Student: The target is a sulfurtransferase: MYGEEMTLADLERDNNGYLKDLNEWNEDIAVELSKEEGITLTDDSFKLINFLRNEYINNNANQPNERNMVKSLKDDWKGKLSTKELYVLFPKGPAKQAGKIAGLPETKRKGGY

The starting antibody Fv, numbered sequentially along each chain, is: VH: QVQLQQSGAELVKPGASVKLSCKASGYTFKHPFMYWVKQRPGQGLEWIGEIITELGNTNFNEKFKSKATLTVDKSSSTAYMQLSSLTSEDSAVYYCTRGYFFKYWGQGTLVTVSA VL: DIQMTQSPASLSVSVGETVTITCRASENILYALAWYQQKQGKSPQLLVYAVDKLKDGVPSRFSGSGSGTQYSLKINSLQSEDFGSYYCQHNYYGRLTFGGGTKLEIK

Tutor: All structures and binding outcomes here are computed, not measured.

Student: Heavy Tyr100 in CDR-H3 packs against target Met6, Leu11, Asn26 and Ile29 and hydrogen-bonds to Glu24's backbone. Light Lys53 salt-bridges target Asp21. Would heavy Y100W with light K53R strengthen binding?

Tutor: No, it is predicted to weaken greatly. The model cannot place this mutant reliably, so crowding by tryptophan is only a guess.

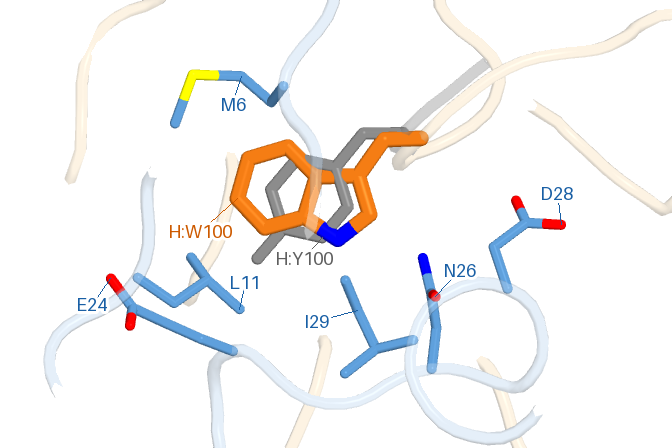
Heavy Y100W near target Met6, Glu24 and Ile29, with the old side chain gray, the new orange and the target blue. Here and below, any dashes link polar atoms that lie close in one sampled model; some don't hold up in repeat predictions, and the text doesn't count them.

Student: Heavy Tyr27 rests on target Tyr2, and light Ala32 on target Asn23. What happens with heavy Y27F and light A32P?

Tutor: Predicted binding improves greatly, and this becomes the working design. Phe27 has no steady partner, while Pro32 touches both Asn23 and target Trp25. Proline may stiffen CDR-L1, but neither substitution is tested alone.

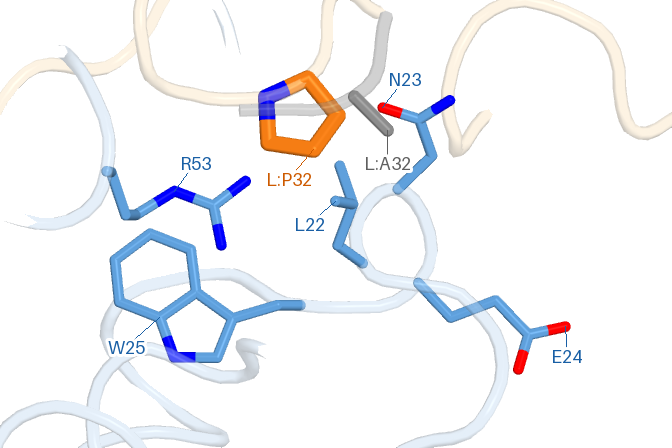
Light A32P beside target Asn23 and Trp25.

Student: Heavy Tyr100 still bonds to target Glu24, and light Ile29 grazes target Ile57 and Asn58. Do heavy Y100K and light I29L improve the binder?

Tutor: It appears not; predicted binding is far worse. Lys100 keeps target Met6 and Ile29 but loses Glu24 and Asn26, while Leu29 remains peripheral. A charge may suit that partly hydrophobic patch poorly.

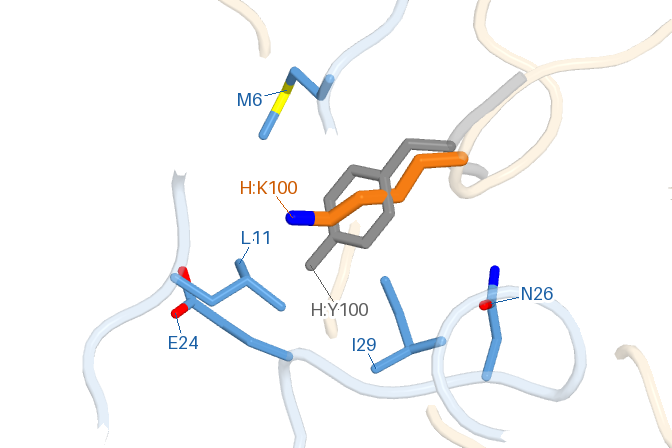
Heavy Y100K among target Met6, Glu24, Asn26 and Ile29.

Student: Light Tyr93 packs against target Phe46 and hydrogen-bonds to Asp43. Is light Y93F with heavy Y100L, at that same patch, beneficial, detrimental or neutral?

Tutor: Strongly detrimental in the prediction, with no trustworthy structure. Both substitutions remove hydrogen-bonding hydroxyls, which might contribute.

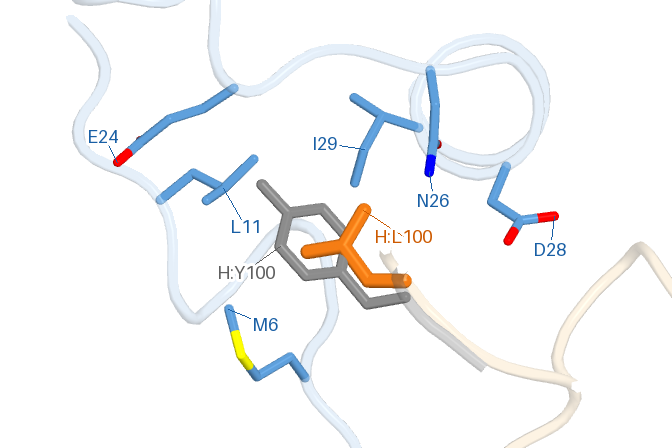
Heavy Y100L near target Met6, Asn26 and Ile29.

Student: Light Leu30 touches target Asn50, Arg53 and Asn54; light Tyr31 lies against target Trp25 and hydrogen-bonds to Asn50. Would light L30N/Y31Q help or hurt?

Tutor: Neither, really, in the model, so the working design stays. Asn30 keeps a backbone bond to Arg53, and Gln31 keeps both of tyrosine's partners. Neutral amides seem adequate on this polar surface.

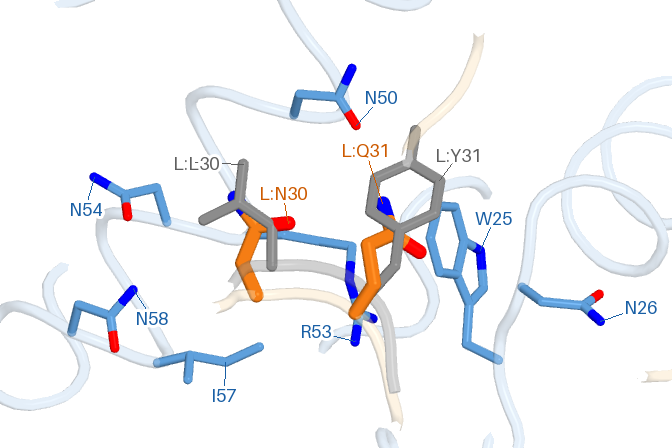
Light L30N/Y31Q near target Trp25, Asn50, Arg53 and Asn54.

Student: Heavy Tyr104 hydrogen-bonds to the backbone of target Glu4 and Glu5, and light Pro32 sits against target Asn23 and Trp25. Would heavy Y104R with light P32K bind more strongly?

Tutor: No, predicted binding is far weaker. No dependable structure emerges to explain it, but adding positive charge against an acidic target evidently guarantees nothing.

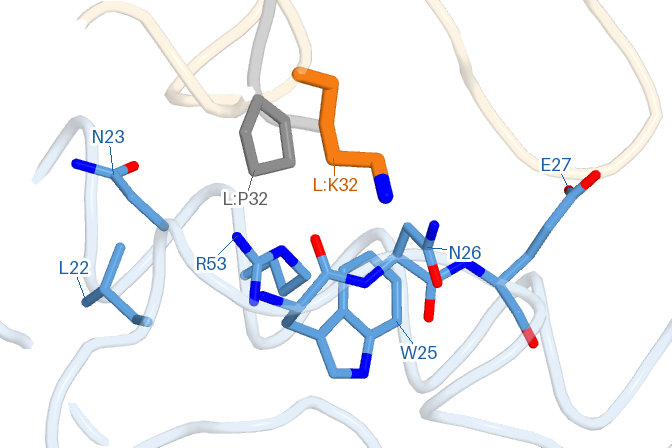
Light P32K, overlaid on the earlier design's pose, near target Asn23 and Trp25.

Student: Heavy Phe33 lies over target Glu27 and Asp28, and heavy Arg98 salt-bridges target Glu5. What happens with heavy F33R/R98K?

Tutor: Modelled binding deteriorates sharply. Arg33 pairs with both acids, but Lys98 lets go of Glu5, and heavy Tyr35 and light Asn91 lose their bonds to Glu27. The new salt bridges apparently cannot repay those losses.

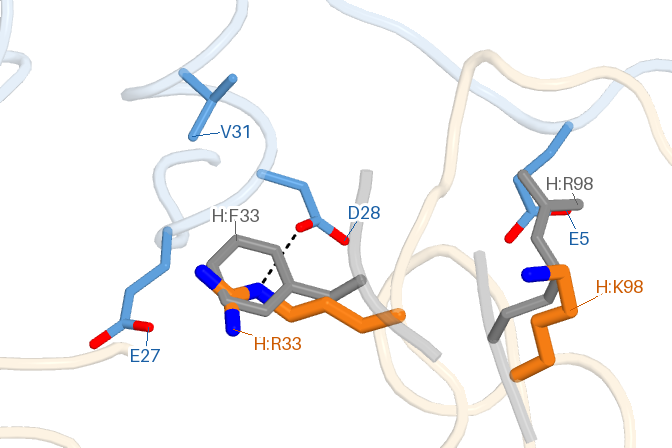
Heavy F33R/R98K near target Glu5, Glu27 and Asp28.

Student: Heavy Tyr35 hydrogen-bonds to target Glu27, and heavy Tyr100 covers target Met6, Glu24, Asn26 and Ile29. Is heavy Y35R/Y100V an improvement?

Tutor: It appears not; predicted binding stays level, and neither is kept. Arg35 salt-bridges Glu27 and Asp28, while Val100 touches Met6, Asp28 and Ile29 without the Glu24 bond. A gain may offset a loss, but tyrosine is not indispensable at 100.

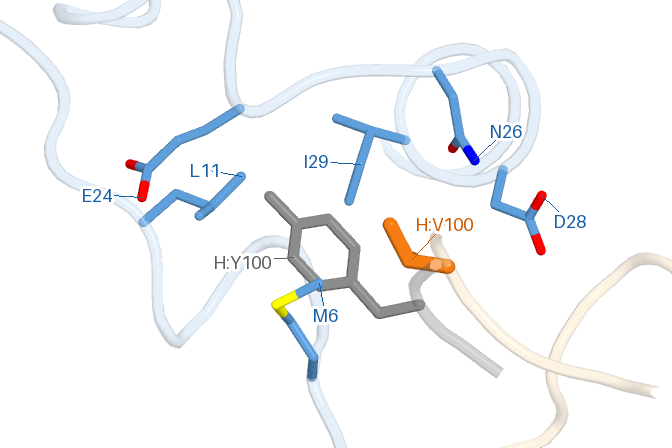
Heavy Y100V near target Met6, Asp28 and Ile29.

Student: Heavy Phe33 covers target Glu27 and Asp28, while heavy Phe101 only brushes target Asn23 through Asn26. Which label fits heavy F33W/F101P?

Tutor: Detrimental, by a large predicted margin. The complex is too uncertain to interpret; tryptophan might be too bulky, or proline might distort CDR-H3.

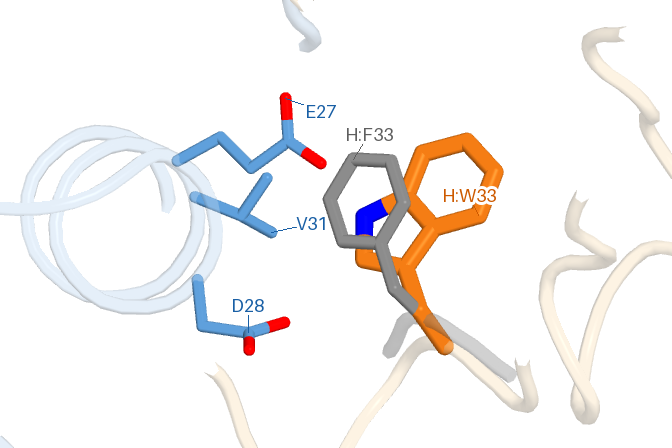
Heavy F33W, overlaid on the earlier design's pose, near target Glu27, Asp28 and Val31.

Student: Heavy Gly99 hardly reaches target Glu5 and Asp28, and light Ile29 skims target Ile57 and Asn58. Would heavy G99P with light I29L help or hurt?

Tutor: Hurt, badly, in the prediction. Neither new residue engages the target firmly. Heavy Phe101 gains contacts, but heavy Tyr100 loses target Met6 and its Glu24 bond, suggesting that proline reshapes the loop.

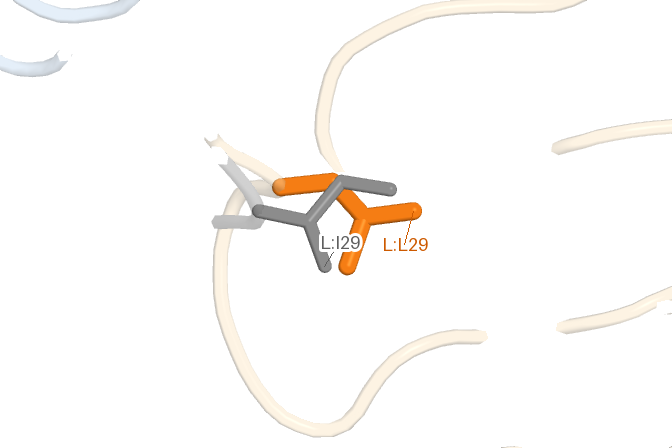
Light I29L, with no target residue close enough to draw.

Student: Would heavy Y35E/G99A strengthen binding, replacing the tyrosine bonded to target Glu27 and that same glycine?

Tutor: No, it is expected to weaken greatly. Ala99 touches target Glu5, but Glu35 finds no steady partner, plausibly repelled by Glu27 and Asp28. The loop may also need glycine's flexibility.

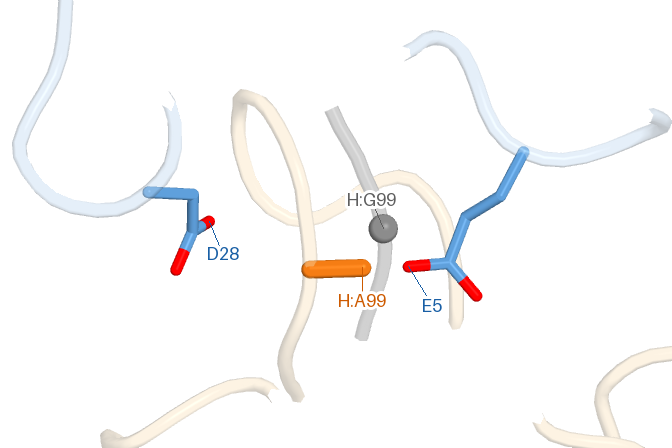
Heavy G99A near target Glu5 and Asp28.

Student: Heavy Tyr104 bonds to the backbone of target Glu4 and Glu5, and light Tyr93 contacts target Asp43 and Phe46. What happens with heavy Y104F and light Y93W?

Tutor: Predicted binding improves, making this the working design. Phe104 gives up those bonds but still packs against Glu5, which heavy Phe27 and Thr28 now engage too. Trp93 keeps Phe46 and the Asp43 hydrogen bond and adds target Glu27. Its broader ring may fit better, though either substitution could be responsible.

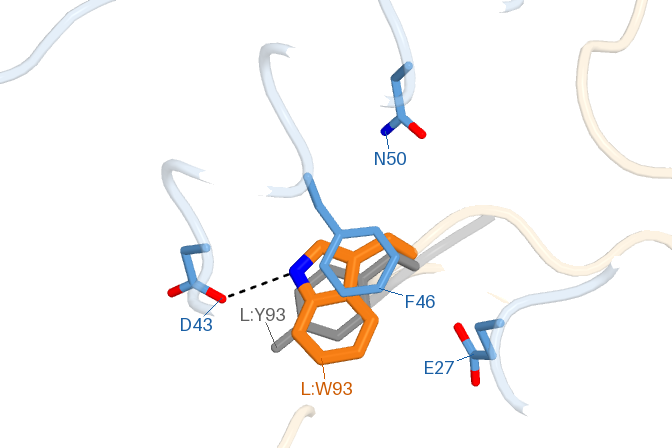
Light Y93W among target Glu27, Asp43 and Phe46.

Student: Heavy Phe104 rests on target Glu5, and light framework Tyr49 on target Met6. Do heavy F104A and light Y49F improve the binder?

Tutor: It appears not; predicted binding worsens. Ala104 loses Glu5, as do heavy Phe27 and Thr28, and Phe49 scarcely reaches Met6. The ring at 104 may help seat Glu5 among its neighbors.

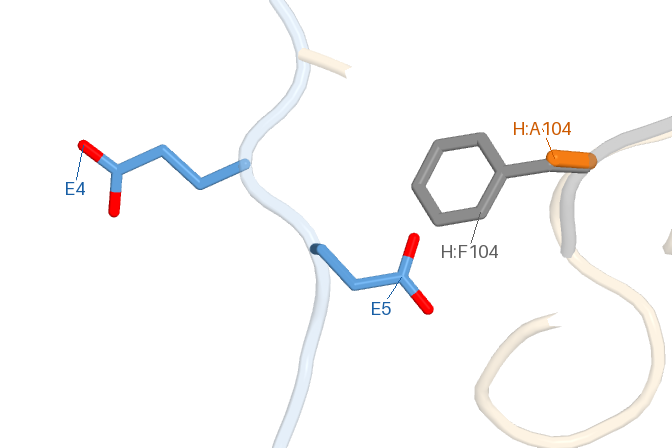
Heavy F104A near target Glu4 and Glu5.

Student: Heavy Phe33 spans target Glu27, Asp28 and Val31, and light Asn91 hydrogen-bonds to Glu27. How would you label heavy F33G with light N91I?

Tutor: Strongly detrimental, the model predicts. Gly33 barely meets Asp28, and Ile91 cannot offer Glu27 a side-chain hydrogen bond. Losing packing and a polar partner together probably undermines this patch.

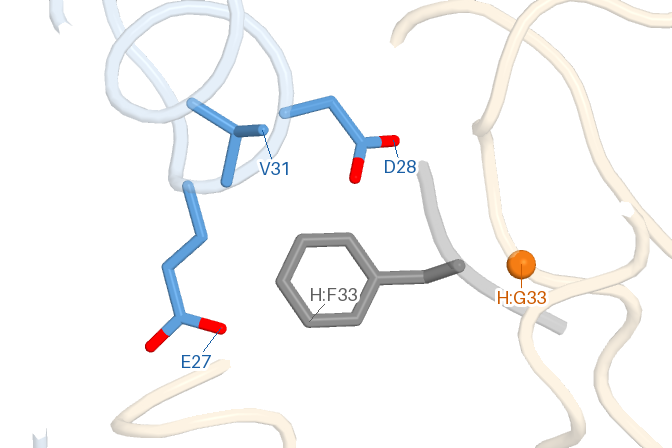
Heavy F33G near target Glu27, Asp28 and Val31.

Student: Heavy Phe29 touches target Thr7 and Glu32 and bonds to Glu5 through its backbone; light Tyr31 contacts target Trp25 and Asn50. Would heavy F29L with light Y31R help or hurt?

Tutor: Hurt, with a large predicted drop. Arg31 keeps Trp25 and salt-bridges target Glu27 but abandons Asn50. Leu29 retains little contact, and heavy Thr28 loses Glu5. Those losses seem to outweigh the new charge pair.

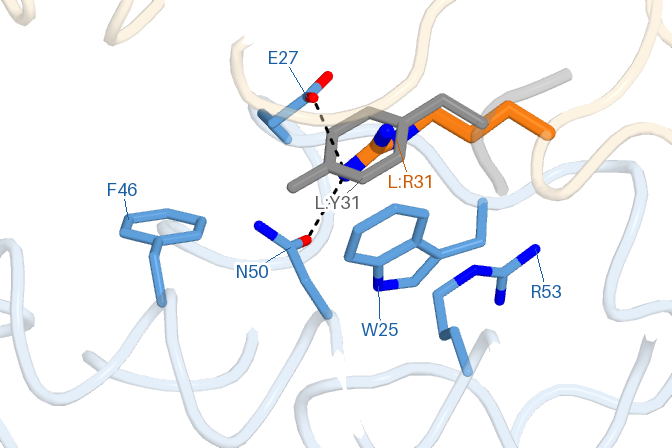
Light Y31R near target Trp25, Glu27 and Asn50.

Student: Which design is best overall?

Tutor: The one carrying heavy Y27F/Y104F and light A32P/Y93W, predicted to bind far better than the start: VH: QVQLQQSGAELVKPGASVKLSCKASGFTFKHPFMYWVKQRPGQGLEWIGEIITELGNTNFNEKFKSKATLTVDKSSSTAYMQLSSLTSEDSAVYYCTRGYFFKFWGQGTLVTVSA VL: DIQMTQSPASLSVSVGETVTITCRASENILYPLAWYQQKQGKSPQLLVYAVDKLKDGVPSRFSGSGSGTQYSLKINSLQSEDFGSYYCQHNYWGRLTFGGGTKLEIK

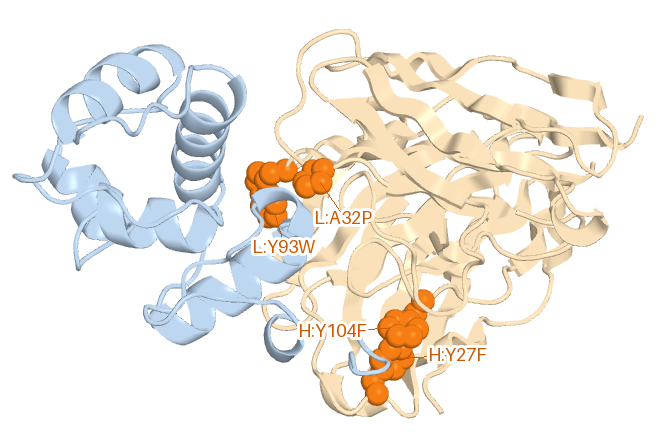
The final complex, with the target pale blue, the binder pale orange and changed side chains as orange spheres.

Student: What does this target want from a binder?

Tutor: The predictions favor rings and neutral hydrogen bonders, though paired substitutions leave individual contributions uncertain. Target Glu5 is best surrounded by heavy Phe27, Thr28, Phe29 and Phe104. Target Glu27 and Asp28 suit heavy Phe33 for packing, with heavy Tyr35 and light Asn91 supplying hydrogen bonds. Heavy Tyr100 covers the patch around target Met6 and Ile29, although valine passes alongside heavy Arg35.

On the light chain, they favor proline at 32 against target Trp25, tyrosine or glutamine at 31 to bond with target Asn50, and tryptophan at 93 for target Asp43 and Phe46.

They argue against an acid at heavy 35, tiny side chains at heavy 33 or 104, replacing heavy Gly99, and trading established packing and hydrogen bonds for salt bridges simply because the target is acidic.